The target is a bacterial toxin of the BrnT family: MRYDFEWDPVKAKQNLRKHTISFQRAATIFRDPYMVSIFDEEHDETEERWVTIGIDEHHILLVVSHTFRQYSETTCTIRIISARKATTRERKQYEEGNS

The starting design is an 89-residue minibinder: MNFKGVRVIKSGAVSDEDVEEAIEEILKGRDYYLEIPKKEEGKLFRFIRRVRKRAESIPNFPYRLKFFIISLGKDRSILKISAFRKEEQ

The binder's second strand runs alongside a target strand. Binder Leu65, Phe67, Ile69, Ser71 and, in the following loop, Gly73 form backbone hydrogen bonds with target Glu41, Phe39, Ser37, Met35 and Pro33, respectively. The binder's second helix covers an aromatic patch made of target Phe39, Trp50 and Phe68, while binder Arg49, Arg52 and Arg64 face an acidic cluster of target Asp40, Glu41, Glu42 and Glu48. All structures and outcomes here are computed, not measured.

Trial 1 changes binder arginine 52 to proline and isoleucine 69 to threonine. From what the model says, the pair likely diminishes binding greatly. Arg52 had formed salt bridges with target Glu41 and Glu48, and Ile69 had rested against target Trp50, but the variant cannot be placed reliably. Proline removes a charge and may distort the helix, while threonine offers the aromatic ring less nonpolar surface. The starting design remains the current lead.

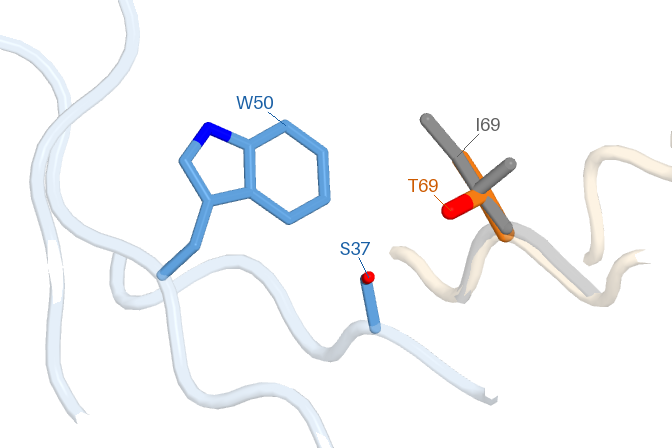
Isoleucine 69 to threonine, with the old side chain in gray, the new one in orange, and target Ser37 and Trp50 in blue. In every panel, a dashed line is a polar contact in that particular model; the text follows the consensus of the predictions, so the two can differ.

Trial 2 combines glycine 42 to threonine, lysine 66 to histidine and phenylalanine 67 to valine. In this variant, the predicted bond with the target is far weaker than in the current lead. Before, Gly42's backbone bonded to target Gln70, and Lys66 and Phe67 together covered target Ile38 through Glu41. No dependable arrangement emerges afterward, so the loss cannot be traced to one replacement.

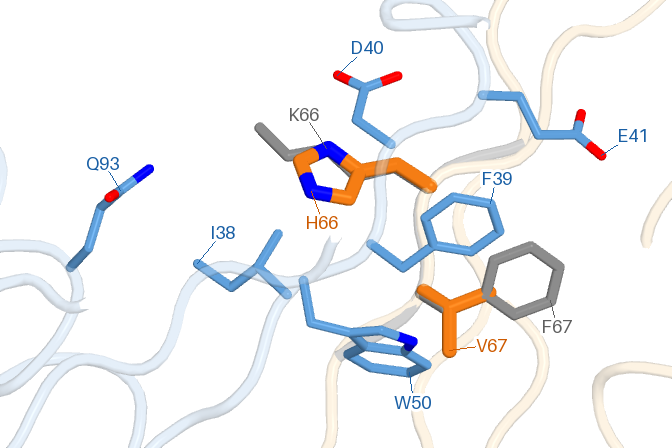
Lysine 66 to histidine and phenylalanine 67 to valine, overlaid on the earlier pose near target Ile38, Phe39, Asp40 and Glu41.

Trial 3 takes arginine 64 to tyrosine and lysine 74 to asparagine. Under these replacements, modelled binding is much worse. Arg64 had paired with target Asp40 and Glu42, whereas Lys74 only grazed target Pro33. Giving up two positive charges may weaken attraction to an acidic site, though the variant's position is too uncertain to reveal new contacts.

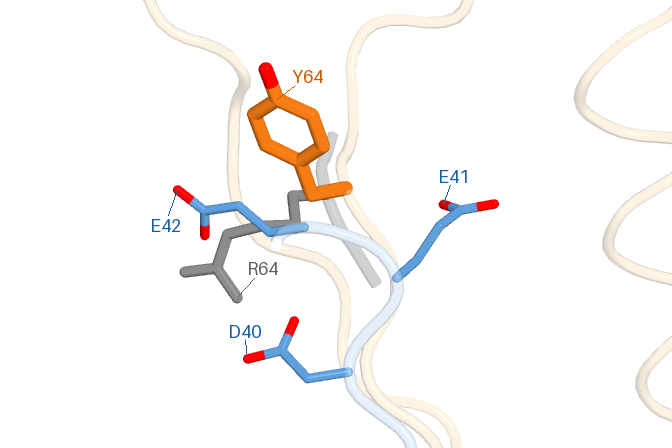
Arginine 64 to tyrosine, beside target Asp40, Glu41 and Glu42.

In trial 4, the model says that lysine 43 to alanine with arginine 64 to lysine likely diminishes binding. Alanine cannot make Lys43's salt bridge to target Glu73. Lys64 still touches target Glu42 but forms neither of arginine's salt bridges, so keeping a charge does not guarantee keeping its partners. Either loss could matter.

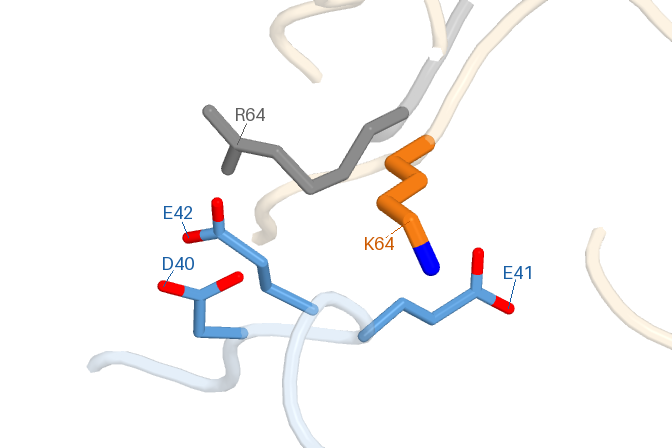
Arginine 64 to lysine, with target Asp40, Glu41 and Glu42.

Trial 5 is the leucine 65 to glutamate variant, whose bond with the target is predicted to be weaker than the current lead's. Leu65 lay against target Glu41 and held it through backbone hydrogen bonds; Glu65 hardly reaches it. Binder Arg52 also loses its salt bridge to that residue. Repulsion between the two glutamates plausibly loosens this end of the strand pairing.

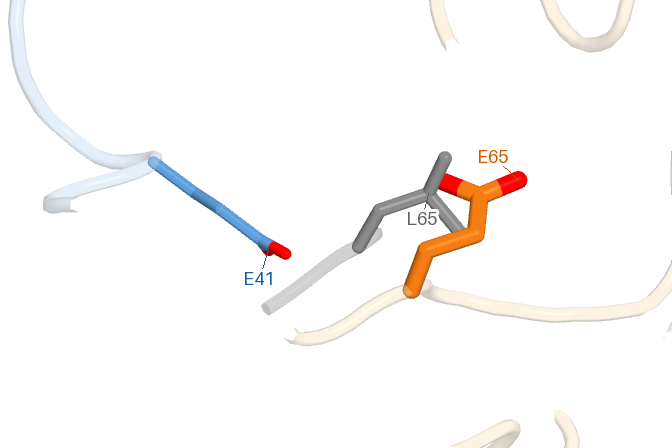
Leucine 65 to glutamate, next to target Glu41.

Under trial 6, phenylalanine 84 to arginine, computed binding is much better. Neither side chain, on the binder's third strand, makes lasting contact with the target. Elsewhere, binder Phe45 gains contact with target Gln70, while binder Arg64 loses both salt bridges, so the contacts do not readily explain the gain. Added positive charge may suit the acidic target from a distance. This variant becomes the current lead.

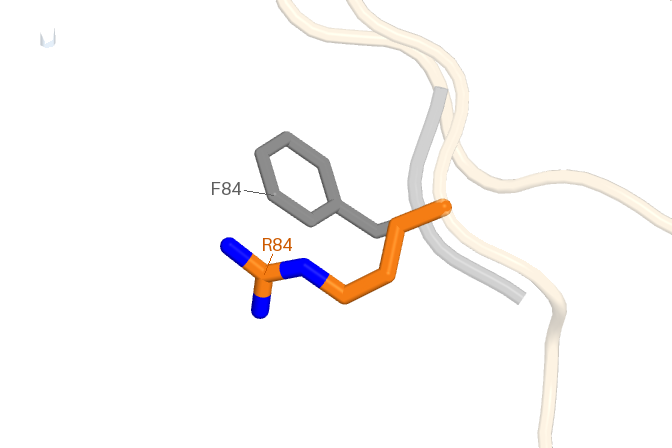
Phenylalanine 84 to arginine, with no target residue near enough to draw.

Trial 7 changes lysine 39 to glutamate, glutamate 41 to leucine and tyrosine 63 to phenylalanine. According to the model, this likely diminishes binding. On the binder's second helix, Glu39 skims target Met1 and Glu73, and Leu41 skims target Met1 and Tyr3; position 63 stays out of contact. These faint touches seem a poor exchange for the contacts that binder Lys43, Phe45 and Lys66 lose with target Glu73, Gln70 and Asp40.

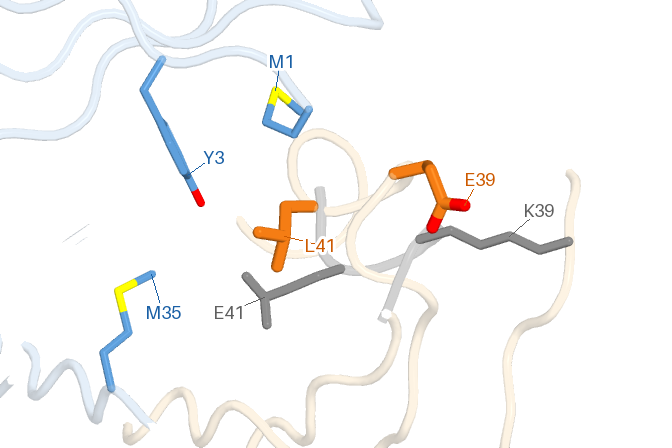
Glutamate 41 to leucine and lysine 39 to glutamate, with target Met1, Tyr3 and Met35.

Trial 8 makes the binder's glutamate 41 to leucine replacement alone. The modelled bond is again weaker than in the current lead. Glutamate only brushes target Tyr3 in the lead, but it hydrogen bonded there in the starting design, which leucine's side chain cannot do. Leucine makes only glancing contacts, and binder Phe45 and Lys66 again let go of target Gln70 and Asp40. A polar side chain appears preferable here.

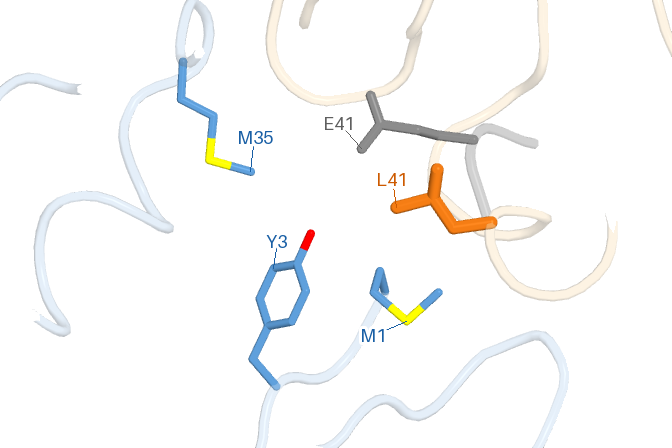
Glutamate 41 to leucine, near target Met1, Tyr3 and Met35.

Trial 9 pairs aspartate 16 to lysine, in the first helix, with serine 77 to isoleucine, in the third strand. Under this pair, predicted binding is worse. Neither position engages the target before or after, and only the contact between binder Phe45 and target Gln70 disappears. The cause is unclear, but extra positive charge is evidently no guarantee of a gain.

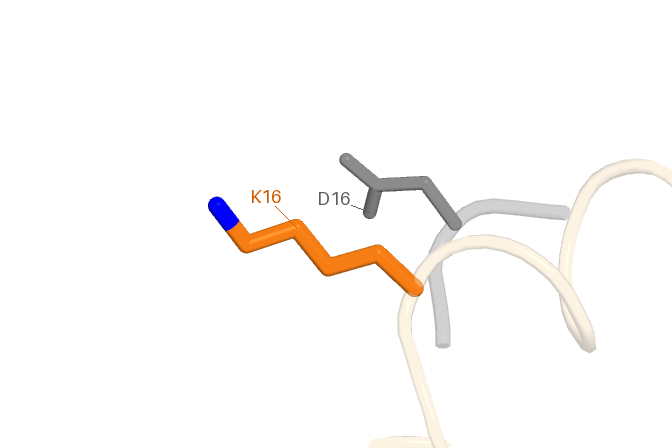
Aspartate 16 to lysine, with no target residue close enough to show.

In trial 10, lysine 66 to methionine with lysine 80 to isoleucine likely diminishes binding sharply, by the model's account. Met66 keeps lysine's contact with target Asp40 but loses target Ile38, while position 80 on the third strand remains outside the interface. Binder Gly42 and Phe45 release target Gln70, although binder Lys39 gains a backbone bond to target Met1. Removing two positive charges, one beside an aspartate, may contribute.

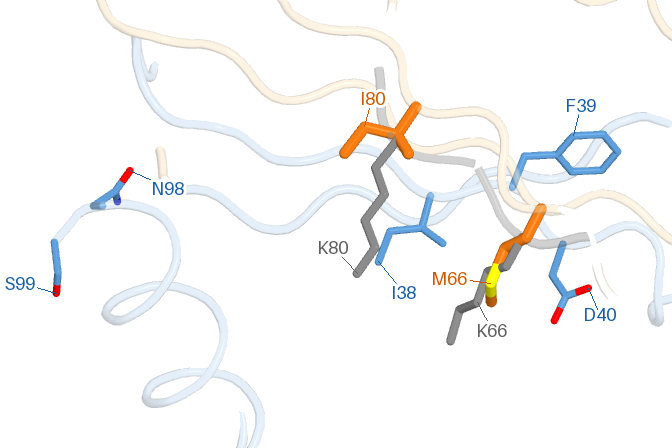
Lysine 66 to methionine and lysine 80 to isoleucine, with target Ile38, Phe39, Asp40, Asn98 and Ser99.

Trial 11 brings lysine 74 to aspartate and lysine 80 to leucine. In this variant, the computed bond is far weaker than in the current lead. Loop position 74 still just grazes target Pro33, and position 80 stays clear. Farther off, binder Arg52 loses its salt bridge to target Glu41, and binder Phae45 parts from target Gln70. With so little local change, the drop in positive charge is a plausible cause.

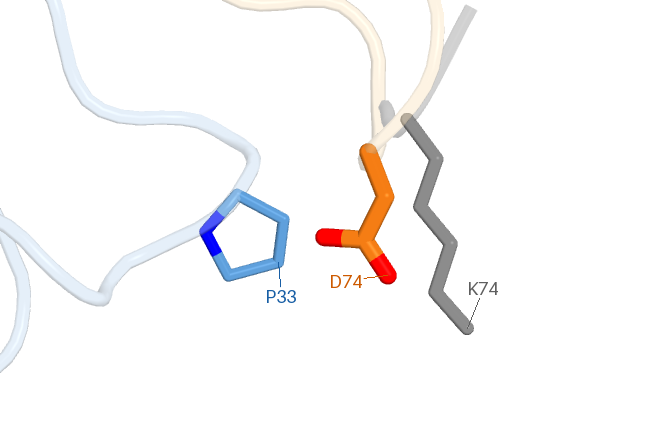
Lysine 74 to aspartate, beside target Pro33.

Trial 12 changes lysine 39 to glutamate, phenylalanine 45 to leucine and arginine 64 to tyrosine. Under these three, binding is expected to be worse. Leu45 keeps target Trp50 and Phe68 but misses Met1 and Gln70, which phenylalanine reached. Tyr64 loses arginine's contact with target Glu42, Glu39 finds no partner, and binder Gly42 loses its hydrogen bond. The individual effects cannot be separated.

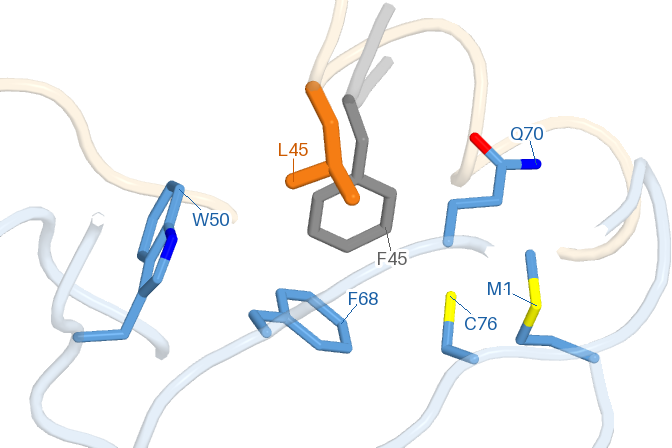
Phenylalanine 45 to leucine, among target Met1, Trp50, Phe68, Gln70 and Cys76.

Trial 13 combines glutamate 56 to arginine with arginine 64 to tyrosine. From what the model says, this likely enhances binding. Tyr64 lies against target Glu42 as arginine did, and binder Arg84 now forms a salt bridge with that glutamate. Position 56 on the second helix has no stable contact either way, but its reversal raises the net charge, whereas both earlier Tyr64 variants lowered it. That may explain the difference. Both replacements join the current lead.

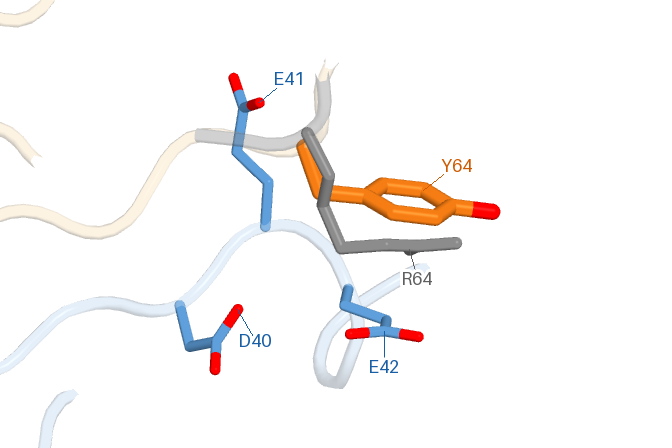
Arginine 64 to tyrosine, shown with target Asp40, Glu41 and Glu42.

Trial 14 takes binder phenylalanine 67 to valine and phenylalanine 68 to isoleucine. The predicted bond is about as strong as in the current lead. Val67 retains the backbone bond and contact with target Phe39 but no longer reaches target Glu41, and Ile68 takes over the contact with target Ile38. These branched, nonpolar residues suit strands, which may explain the tolerance. Neither is carried forward.

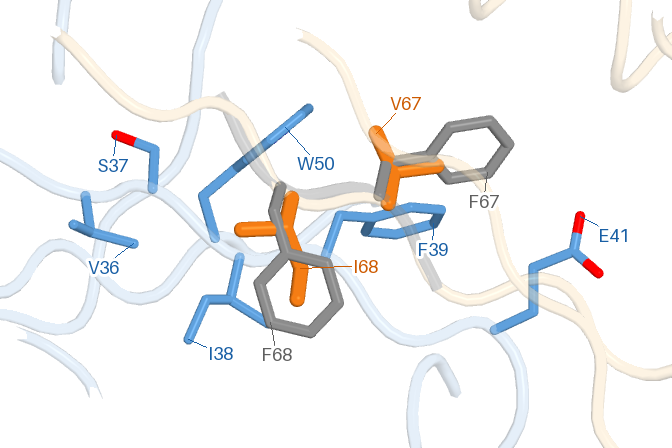
Phenylalanine 67 to valine and phenylalanine 68 to isoleucine, with target Ile38, Phe39, Glu41 and their neighbors.

Under trial 15, glycine 73 to leucine, modelled binding is worse. Leucine preserves the backbone bond to target Pro33 and adds contact with target Tyr34, so the contacts do not account for the decline. The binder's loop may need a backbone shape that glycine adopts more easily.

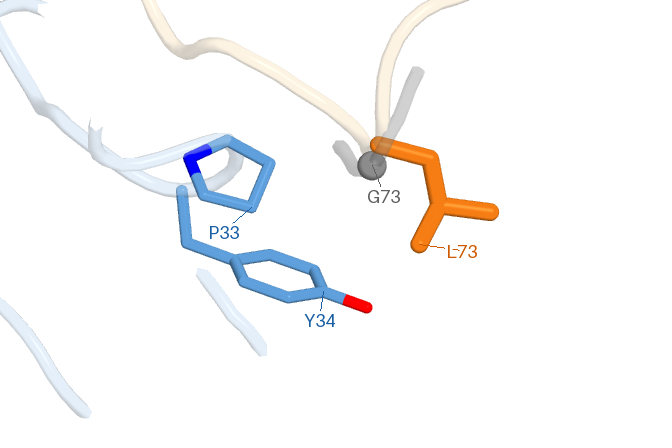
Glycine 73 to leucine, near target Pro33 and Tyr34.

In trial 16, the model indicates that serine 71 to valine likely diminishes binding severely. Serine bonded to the backbone of target Met35 through both its own backbone and its hydroxyl. Valine keeps only the backbone pairing and trades contact with target Tyr34 for Pro33. The missing hydroxyl, the added bulk or both may be responsible.

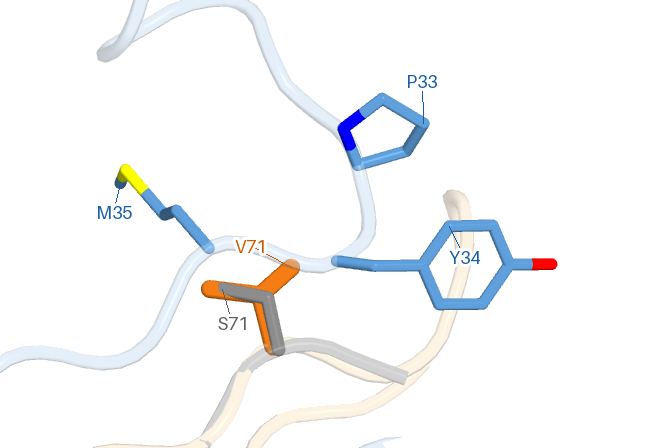
Serine 71 to valine, with target Pro33, Tyr34 and Met35.

Trial 17 changes binder glutamate 35 to glutamine, phenylalanine 45 to leucine and phenylalanine 68 to tyrosine. In this variant, the computed bond is stronger than in the current lead. Leu45 this time maintains contact with target Trp50, Phe68 and Gln70, and Tyr68 still rests on target Ile38. Binder Glu41 regains its hydrogen bond to target Tyr3. Gln35, on the first strand, removes a negative charge without engaging the target. No one replacement can take the credit, and all three enter the current lead.

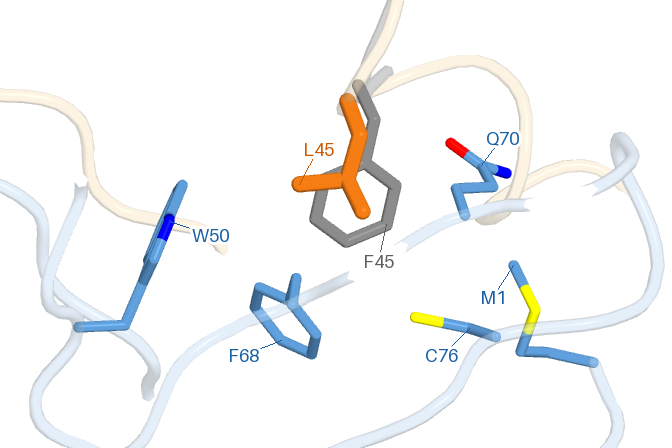
Phenylalanine 45 to leucine, shown with target Met1, Trp50, Phe68, Gln70 and Cys76.

Trial 18 combines leucine 45 to tryptophan, tyrosine 68 to leucine and lysine 74 to isoleucine. Under these replacements, predicted binding is much worse. Trp45 meets target Trp50 and Phe68 but loses Gln70. Leu68 reaches target Val36 as well as Ile38, which binder Lys66 no longer touches, and position 74 still only skims target Pro33. Tryptophan's bulk or the lost charge may outweigh the added contact.

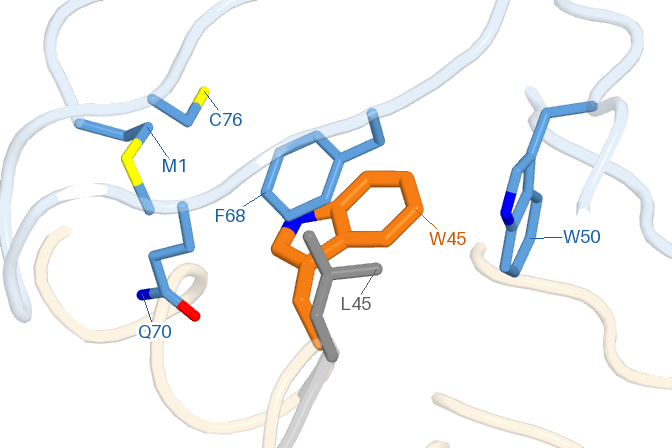
Leucine 45 to tryptophan, among target Met1, Trp50, Phe68, Gln70 and Cys76.

In trial 19, the model says that arginine 46 to lysine with tyrosine 63 to phenylalanine likely has little or no effect on binding. Before and after, position 46 brushes target Gln70 and position 63 brushes target Glu41. Binder Met1 gains contact with target Gly97, to no evident benefit. These conservative replacements at the rim are not kept.

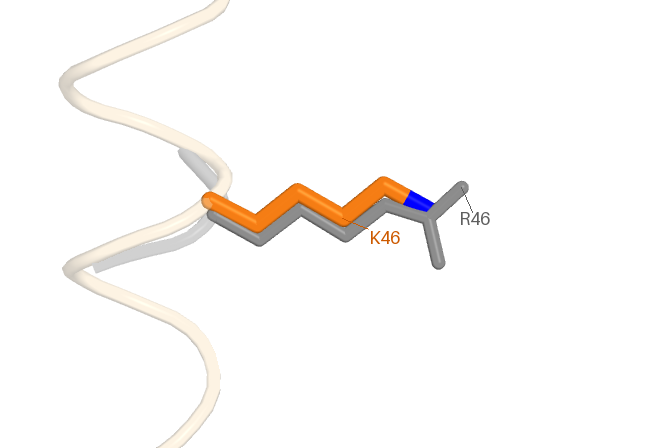
Arginine 46 to lysine, with no target residue near enough to appear.

The best design overall is the lead from trial 17: MNFKGVRVIKSGAVSDEDVEEAIEEILKGRDYYLQIPKKEEGKLLRFIRRVRKRARSIPNFPYYLKFYIISLGKDRSILKISARRKEEQ

It is predicted to bind far better than the starting design. It carries glutamate 35 to glutamine, phenylalanine 45 to leucine, glutamate 56 to arginine, arginine 64 to tyrosine, phenylalanine 68 to tyrosine and phenylalanine 84 to arginine.

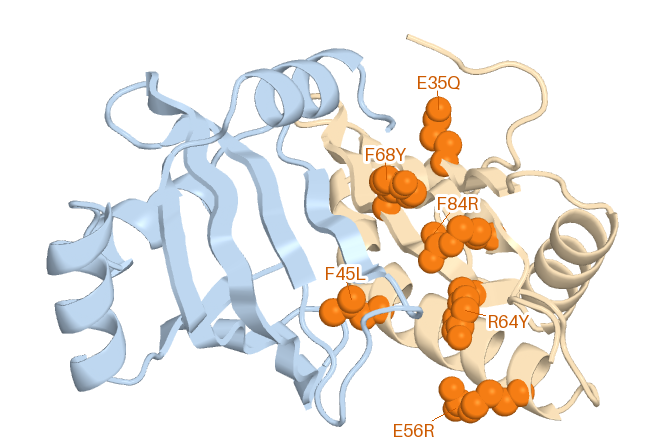
The final complex, with the target in pale blue, the binder in pale orange and the side chains that differ from the start as orange spheres.

The predictions favor a binder whose backbone, from Leu65 to Gly73, stays paired with the target's. Along that stretch they favor leucine over an acid at 65, a small polar serine at 71 and glycine at 73. Positions 67 and 68 accept aromatic or branched nonpolar side chains. Lys66 and Ile69 are best retained, although they are only ever replaced alongside other residues.

On the binder's second helix, the favored arrangement has Glu41 facing target Tyr3, Gly42 bonded to target Gln70, leucine or phenylalanine at 45 joining Ile48 over target Trp50, and Arg52 bridging to target Glu41, Asp44 and Glu48. Arg84, on the third strand, supplies a partner for target Glu42.

The predictions also lean toward positive charge: every gain raises the binder's net charge, and every variant that lowers it fares worse, though raising it is not enough by itself. They argue against an acid beside target Glu41, against stripping away lysines, and against placing larger nonpolar side chains at binder positions 71 and 73 or leucine at 41.